A lysine sits among acidic loop residues on the target, a response regulatory domain-containing protein, next to a helix that exposes both hydrophobic and charged side chains.

Target sequence: MSDLLSGMRILVLEDEVLIAMDVEQLCRDNGAADVVVARNLAEIDTDRAAMEFQAAIVDVMLDGTSTLDFARHIHERNVPFVFASGYTDLDEIFAAFPDIAVIGKPYSGSDLVEAGAAAAGRRPA

Starting minibinder, 84 residues: SERYERLRERFYYRYGGEFLVEEFMKEIFLESMEELYEAGVVTREEVERLERLLEEERYYEAVDFMLEIYLKYRDRIWEYHRRR

Predicted structure:
């Protein structure tokens, strides 16, 4: 385990409970101080996201709804985040968010932690 | 394994100890298992086992069972999830 996410409050947009639990544990095992999981976009708004979280893990599709509008709003607010994608519509993501990392599904724990930390400006020692 | 034991402890704490666990557990766990059944990932017997555990208020066992399902079907759960 590392401390790459040490002290961070992390937002996770993920609608599959089994995957969300795995991701939350991984973040906590790497030092996250808090993890908030939103299963749909009604559970979170962009103002709260901008105020409370040091990083977000954004599934491109959440409960059948695209997260790209949500991502655009938090991107404008300088909230660090990465996308998780199943390799569909990657061209649209790259065009709209050229500077945002995309991790492919299924992603490894190291992929997730390293991408999230890098988005927040953290580096392995 | 040690990763498995930590995941199991976290799953239990998050969903087994909250004051609203009954309502969340029934809705969320059954929704997930029904979706995975319709996708051909889990069996009818596995859905029915979860239903019985929840109906009998055996919440610790229900949490352990969901972890067992995740570990048993991890690759297929991720493949289904990736394709949605």
């Amino acid at each position: 385990m590392s401390d790459l996410l040490s002290g961070m409050r992390i937002l996770v947009l993920e609608d599959e409970v089994l995957i969300a639990m795995d991701v939350e544990q991984l973040c906590r095992d790497n030092g996250a101080a808090d993890v908030v999981v939103a299963r749909n976009l009604a559970e979170i708004d962009t103002d709260r996201a901008a105020m409370e979280f040091q990083a977000a893990i954004v599934d491109v599709m959440l409960d059948g709804t695209s997260t790209l509008d949500f991502a655009r709003h938090i991107h404008e607010r300088n909230v660090p985040f990465v996308f998780a994608s199943g390799y569909t519509d990657l061209d649209e993501i790259f065009a709209a968010f050229p500077d945002i990392a995309v991790i492919g599904k299924p992603y490894s724990g190291s992929d997730l932690v390293e991408a999230g930390a890098a988005a927040a400006g953290r580096r392995p020692a | 394994s040690e990763r498995y034991e930590r995941l199991r402890e976290r799953f239990y704490y998050r969903y087994g100890g909250e004051f609203l666990v009954e309502e969340f557990m029934k809705e969320i766990f059954l929704e997930s298992m029904e979706e995975l059944y319709e996708a051909g990932v889990v069996t009818r017997e596995e859905v029915e086992r979860l239903e019985r555990l929840l109906e009998e208020e055996r919440y610790y066992e229900a949490v352990d069972f969901m972890l067992e399902i995740y570990l048993k079907y991890r690759d297929r759960i991720w493949e289904y999830h990736r394709r949605r």

All structures and binding effects here are computed estimates that await experimental confirmation. Each trial mutates the template, meaning the best binder so far.

## Trial 1: H81L

Change: H81L. Predicted effect on the binder's hold on the target: looser. H81, on binder helix 4, hydrogen-bonds to target E14, D59 and K105. The variant has no reliable pose, but leucine cannot form these bonds, which likely explains the loss. The template stays.

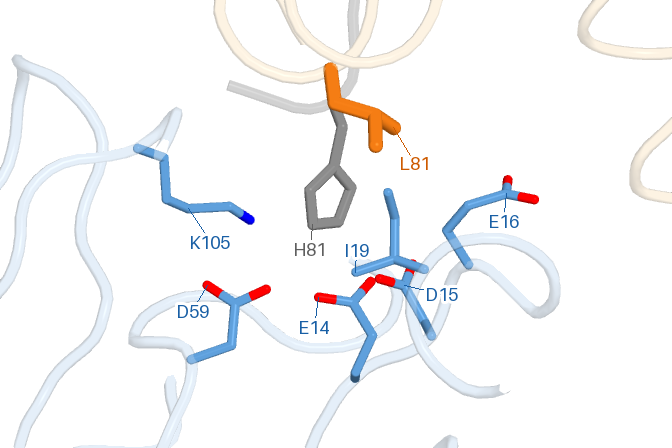
H81L beside target E14, D59 and K105, with the old side chain gray, the new one orange and target residues blue. Only one of the repeated predictions is pictured each time, with dashes for its possible hydrogen bonds; some don't hold up in repeat predictions, and the text doesn't count them.

## Trial 2: R6M, Y70H

R6M with Y70H is predicted to impair binding greatly. In the template, R6 on helix 1 forms a salt bridge with target D29, while Y70 on helix 4 rests against target L18 and hydrogen-bonds to D22. The variant cannot be placed confidently, and this pairing cannot separate the two effects. Neither mutation is kept.

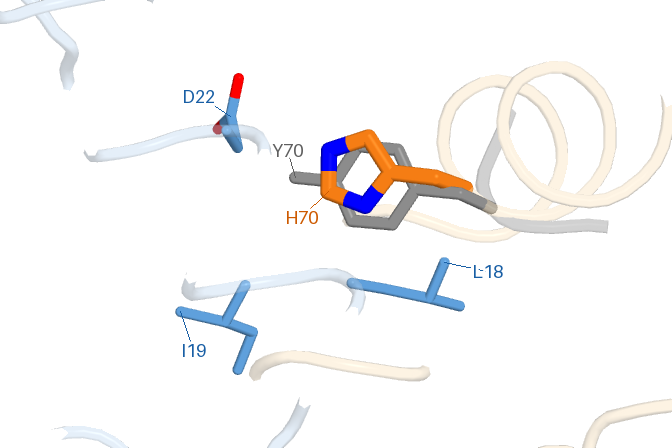
Y70H near target L18, I19 and D22.

## Trial 3: Y70H

For the Y70H variant, predicted affinity declines sharply, so this mutation is damaging even with binder R6 intact. The pose is again uncertain. The shorter histidine presumably cannot both cover target L18 and reach D22. Tyrosine stays.

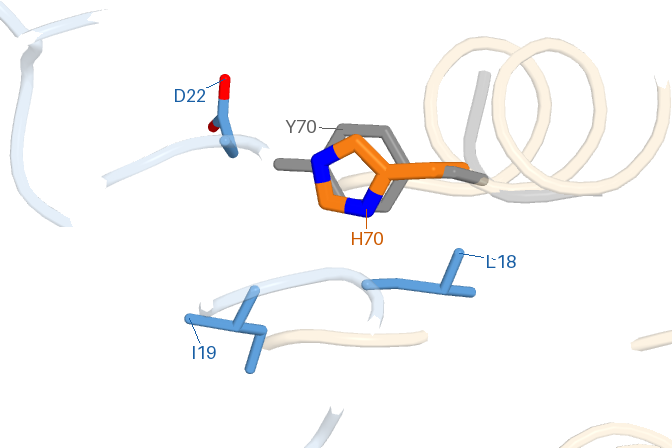
Y70H alone, with target L18, I19 and D22.

## Trial 4: I28L, F29H

Change: I28L and F29H. Predicted hold: much looser. Both original residues, on binder helix 2, lie against target V17, and binder I28 also meets target R39. No dependable pose emerges. A polar histidine may suit valine poorly, though leucine's different branching could also matter. Both are dropped.

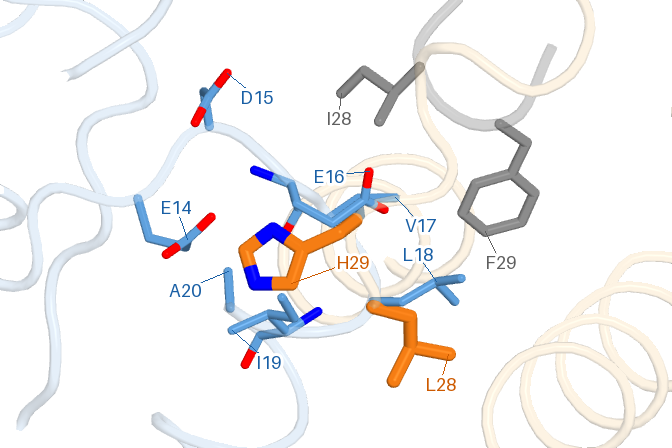
I28L and F29H laid onto the earlier pose, near target E16, V17 and L18.

## Trial 5: R6V, W78V

R6V with W78V is expected to weaken binding severely. W78, on binder helix 4, spreads across target I19, K105, P106 and Y107. The new contacts are unresolved, but valine seems too small for that surface, and at binder position 6 it cannot form a salt bridge with target D29. The template stands.

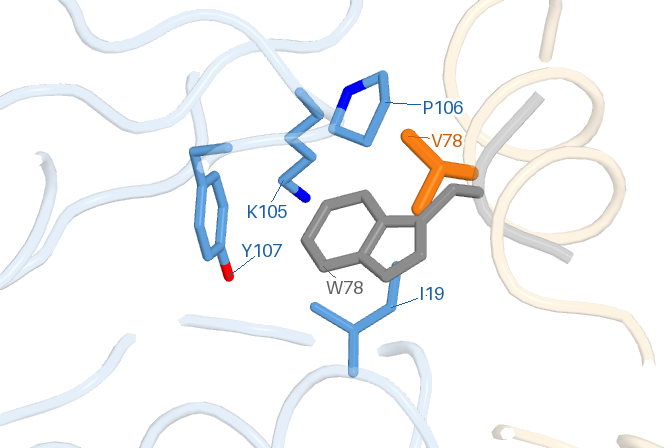
W78V beside target I19, K105, P106 and Y107.

## Trial 6: F11Y, W78Y

For the F11Y and W78Y variant, computed affinity declines. The pose shifts, and position 11 on binder helix 1 loses steady contact with target M21. Binder Y78 still meets target I19, K105 and P106 but misses Y107. Salt bridges from binder R6 to target D29 and binder R14 to target E24 also disappear. Reduced hydrophobic coverage may contribute, and neither mutation carries forward.

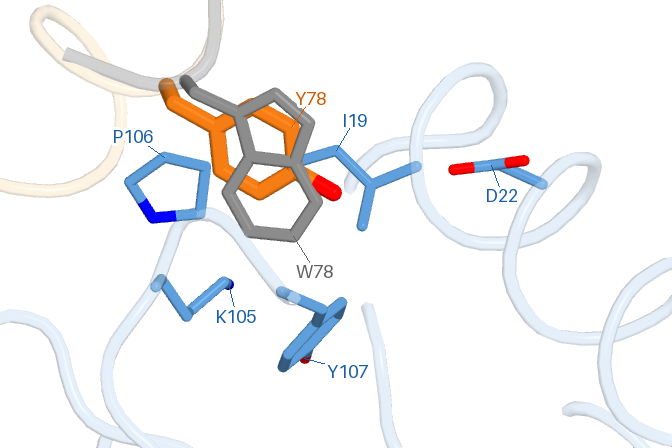
W78Y with target I19, K105, P106 and Y107.

## Trial 7: R14Q, M66W

Change: R14Q and M66W. Modelled hold: far looser. Binder R14 on helix 1 pairs with target E24, and binder M66 on helix 4 touches target L18. Glutamine removes the charge and tryptophan may crowd the leucine, but without a trustworthy pose either could be responsible. The template is unchanged.

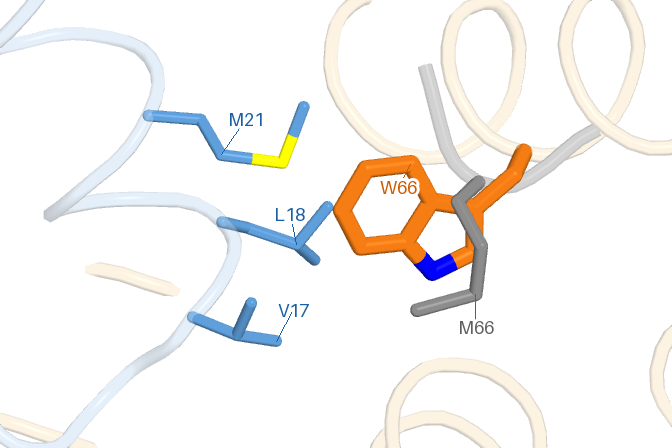
M66W near target V17, L18 and M21.

## Trial 8: F11T, W78V

F11T with W78V is predicted to impair binding. Small branched side chains replace the rings that cover target M21 and the patch around target P106. Lost packing is a plausible cause, although the variant's placement is uncertain. Both aromatic residues stay.

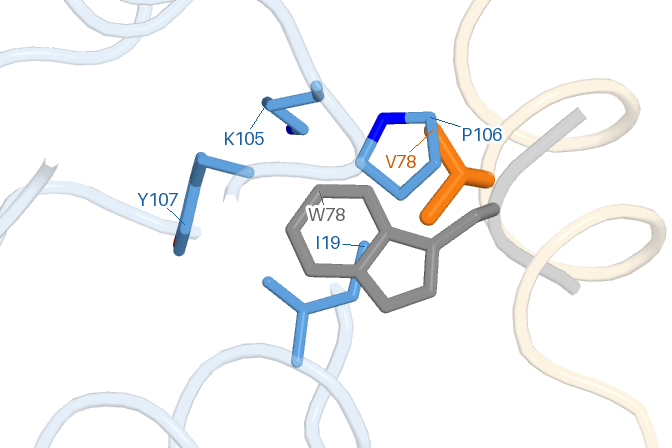
W78V with target I19 and K105 through Y107.

## Trial 9: I77Y, R84Y

For the I77Y and R84Y variant, predicted affinity declines. On binder helix 4, Y77 keeps isoleucine's contact with target I19, reaches L18 and hydrogen-bonds to E16. However, binder S32 loses its own bond to target E16. At the binder's tail, Y84 trades a salt bridge with target D15 for a glancing contact with M61. The losses apparently outweigh the gains, and the pair is dropped.

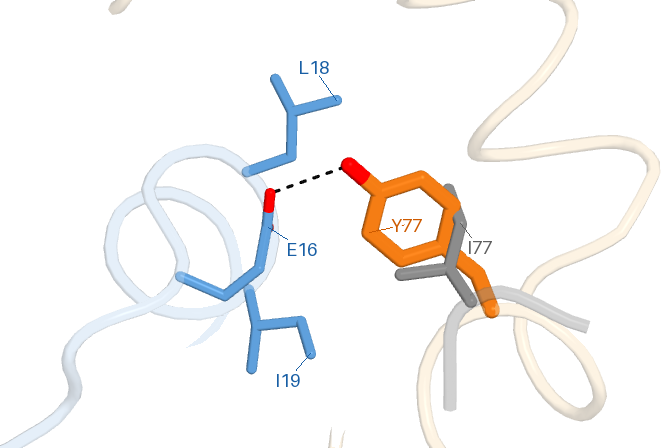
I77Y beside target E16, L18 and I19.

## Trial 10: W78Y, H81L

Change: W78Y and H81L. Predicted hold: much looser. The original side chains both lie against target I19 and K105, and their replacements yield no clear pose. The drop exceeds that of H81L alone, suggesting that the smaller ring adds to the cost of the missing hydrogen bonds. The template stays.

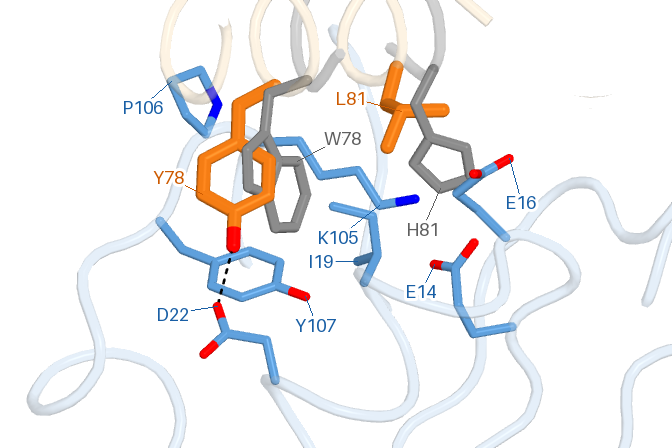
W78Y and H81L near target E14, I19, K105 and Y107.

## Trial 11: S32Y, W78I

S32Y with W78I is expected to impair binding greatly. S32, on binder helix 2, hydrogen-bonds to target E16, where tyrosine may be too bulky. Isoleucine probably cannot span target I19 to Y107 as tryptophan does. No reliable structure is available to check either idea, and neither mutation is kept.

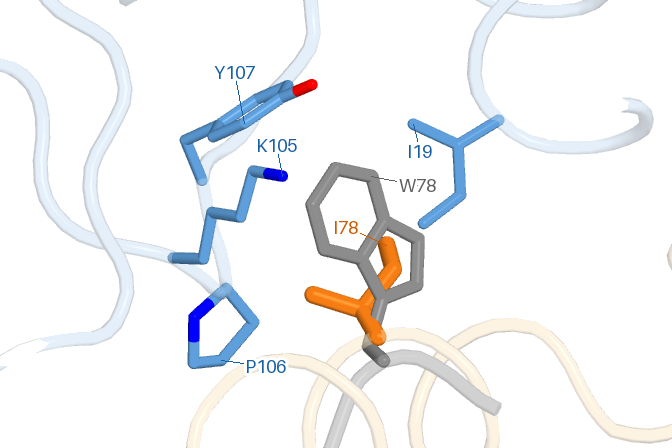
W78I beside target I19, K105, P106 and Y107.

## Trial 12: W78Y, R82Q

For the W78Y and R82Q variant, modelled affinity falls steeply. R82, on binder helix 4, lies along target G86 and K105, one turn from binder W78. Shortening both side chains may loosen the helix from the target's loops, though the resulting pose is undetermined. Both are discarded.

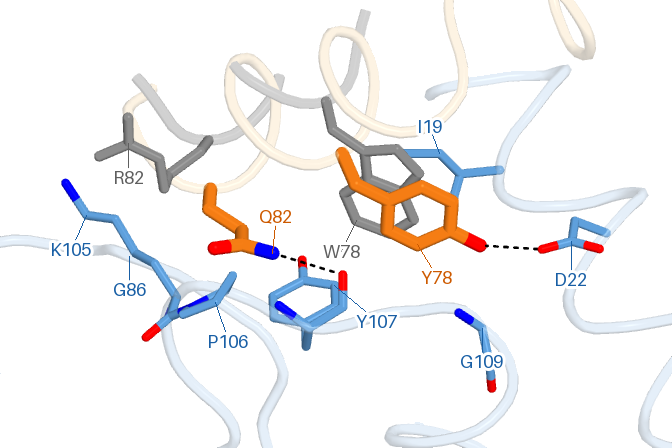
W78Y and R82Q with target G86, K105, P106 and Y107.

## Trial 13: I77N, H81L

Change: I77N and H81L. Computed hold: far looser. The variant has no settled placement. It fares worse than H81L alone, plausibly because polar asparagine is a poor substitute for isoleucine against hydrophobic target I19. The template stands.

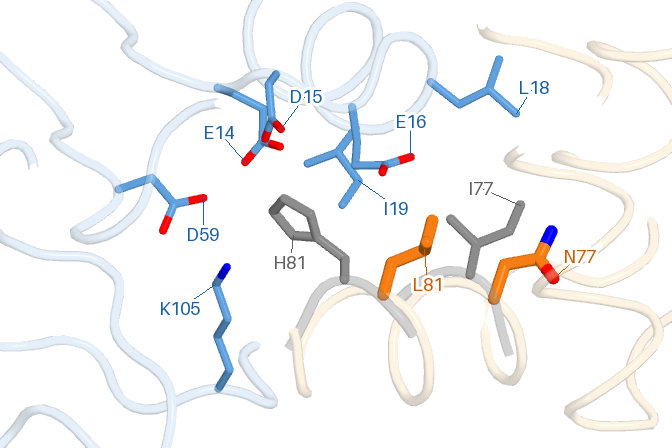
I77N and H81L near target E14, I19, D59 and K105.

## Trial 14: L7M

L7M is predicted to improve binding. L7, on binder helix 1, only grazes target M21, D22 and Q25, whereas methionine settles against them, probably because it is longer and more flexible. Binder R3 gains a hydrogen bond to the backbone of target D22 and a salt bridge with D29. Binder L67 now meets target M21, although binder R10 loses its salt bridge with target E24. L7M enters the template.

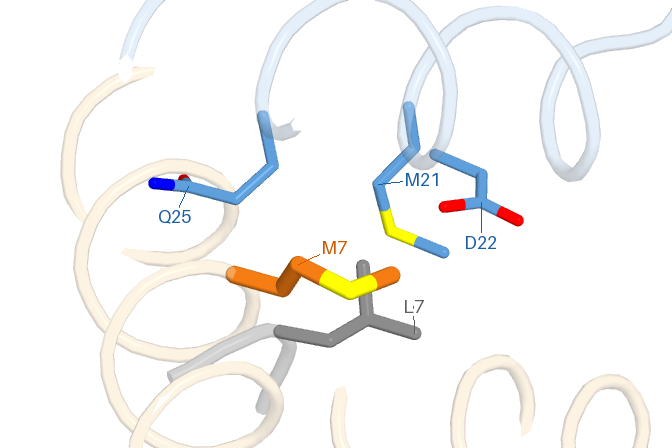
L7M beside target M21, D22 and Q25.

## Trial 15: M7Y, S32N

For the M7Y and S32N variant, predicted affinity declines sharply. Binder Y7 keeps target M21 but loses D22 and Q25, and binder R3 loses its bonds to target D22 and D29. Binder N32 retains the hydrogen bond to target E16 and adds contact with V17. The rigid ring at position 7 seems the likelier cause, but is not tested alone. The template keeps M7 and S32.

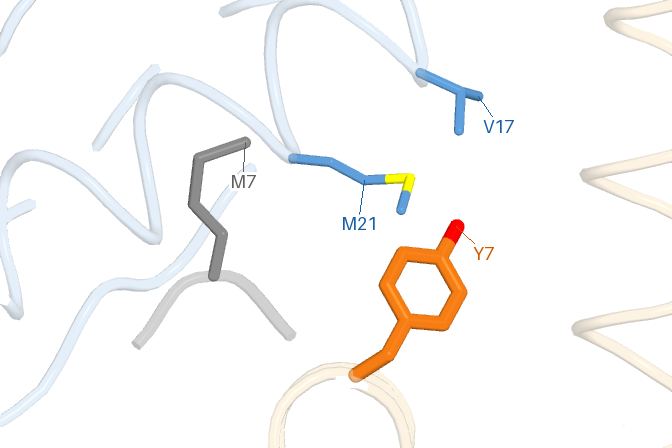
M7Y near target V17 and M21, with the old binder laid onto the new pose.

## Trial 16: H81S, R84K

Change: H81S and R84K. Predicted hold: tighter. Binder S81 keeps the hydrogen bond to target K105 while giving up E14, I19 and D59. Binder K84 preserves the salt bridge with target D15. These contacts do not explain the gain, and neither mutation can be credited alone. Both join the template.

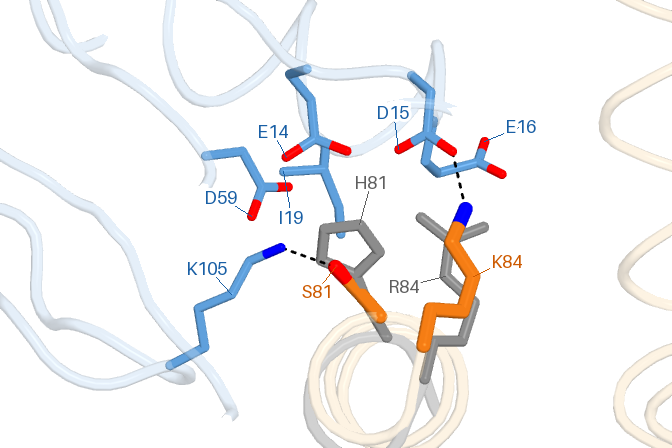
H81S and R84K with target E14, D15, D59 and K105.

## Trial 17: R3Y, F24P

R3Y with F24P is expected to improve binding. On binder helix 1, Y3 gives up arginine's salt bridges with target D22 and D29. It instead hydrogen-bonds to target D22 and the backbones of D22 and L26, and lies against Q25, L26 and D29. Binder R10 gains a hydrogen bond to target Q25, while binder W78 slips off target K105. Position 24, on binder helix 2, has no lasting target contact before or after, though proline could alter the fold. Both carry forward.

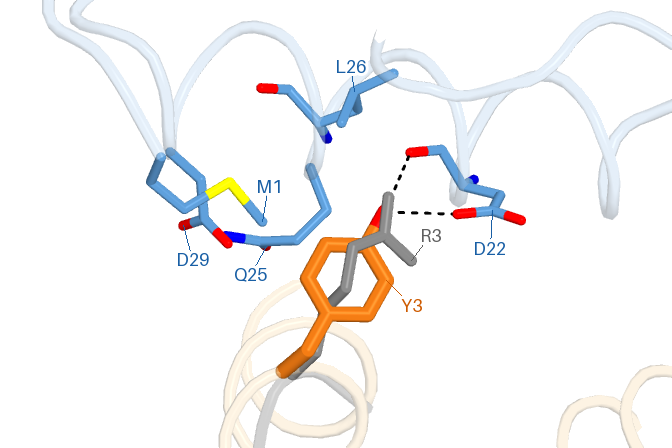
R3Y beside target D22, Q25, L26 and D29.

## Trial 18: Y3R, S81L

For the Y3R and S81L variant, computed affinity drops greatly. Binder R3 recovers its salt bridges but lacks the ring's packing along target Q25, L26 and D29. Binder L81 touches target E16 and I19 but loses the hydrogen bond to K105. Both losses may contribute, and the template is unchanged.

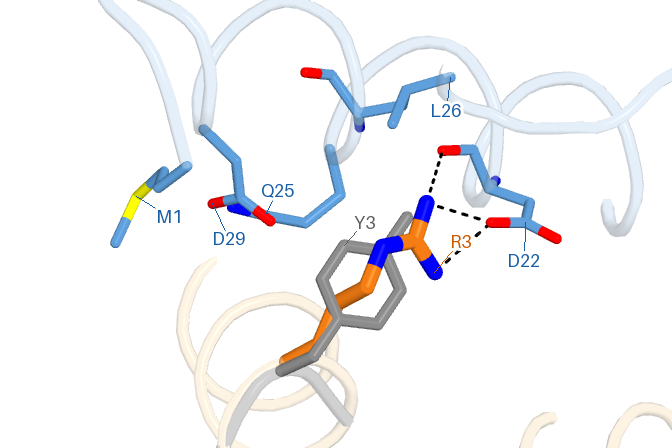
Y3R near target D22, Q25, L26 and D29.

## What the predictions favor

The best design comes from trial 17. It carries R3Y, L7M, F24P, H81S and R84K, has a confidently modelled interface, and is predicted to bind far better than the start.

Final sequence: SEYYERMRERFYYRYGGEFLVEEPMKEIFLESMEELYEAGVVTREEVERLERLLEEERYYEAVDFMLEIYLKYRDRIWEYSRRK

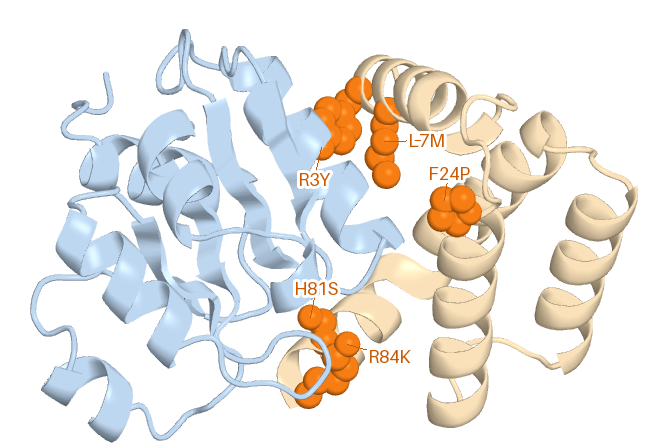
The final complex, with the target pale blue, the binder pale orange and side chains that differ from the start as orange spheres.

Along the target's helix, the predictions favor hydrophobic coverage edged with hydrogen bonds. The clearest evidence supports flexible binder M7 against target M21, D22 and Q25, and binder Y70 across target L18 and D22. Paired mutations suggest tyrosine at binder position 3, along with nonpolar binder F11 on target M21, binder I28 and F29 on target V17, binder M66 on target L18, and binder I77 on target I19.

At the target's loops, they favor a broad tryptophan at binder position 78, a polar side chain at 81 that bonds to target K105, and probably serine at 32 for target E16 and a positive charge at 84 for target D15. They disfavor leucine at 81 and histidine at 70. Smaller residues at 78 and bulky rings at 7, 32, 66 or 77 also look best avoided, although each is tested only alongside another mutation.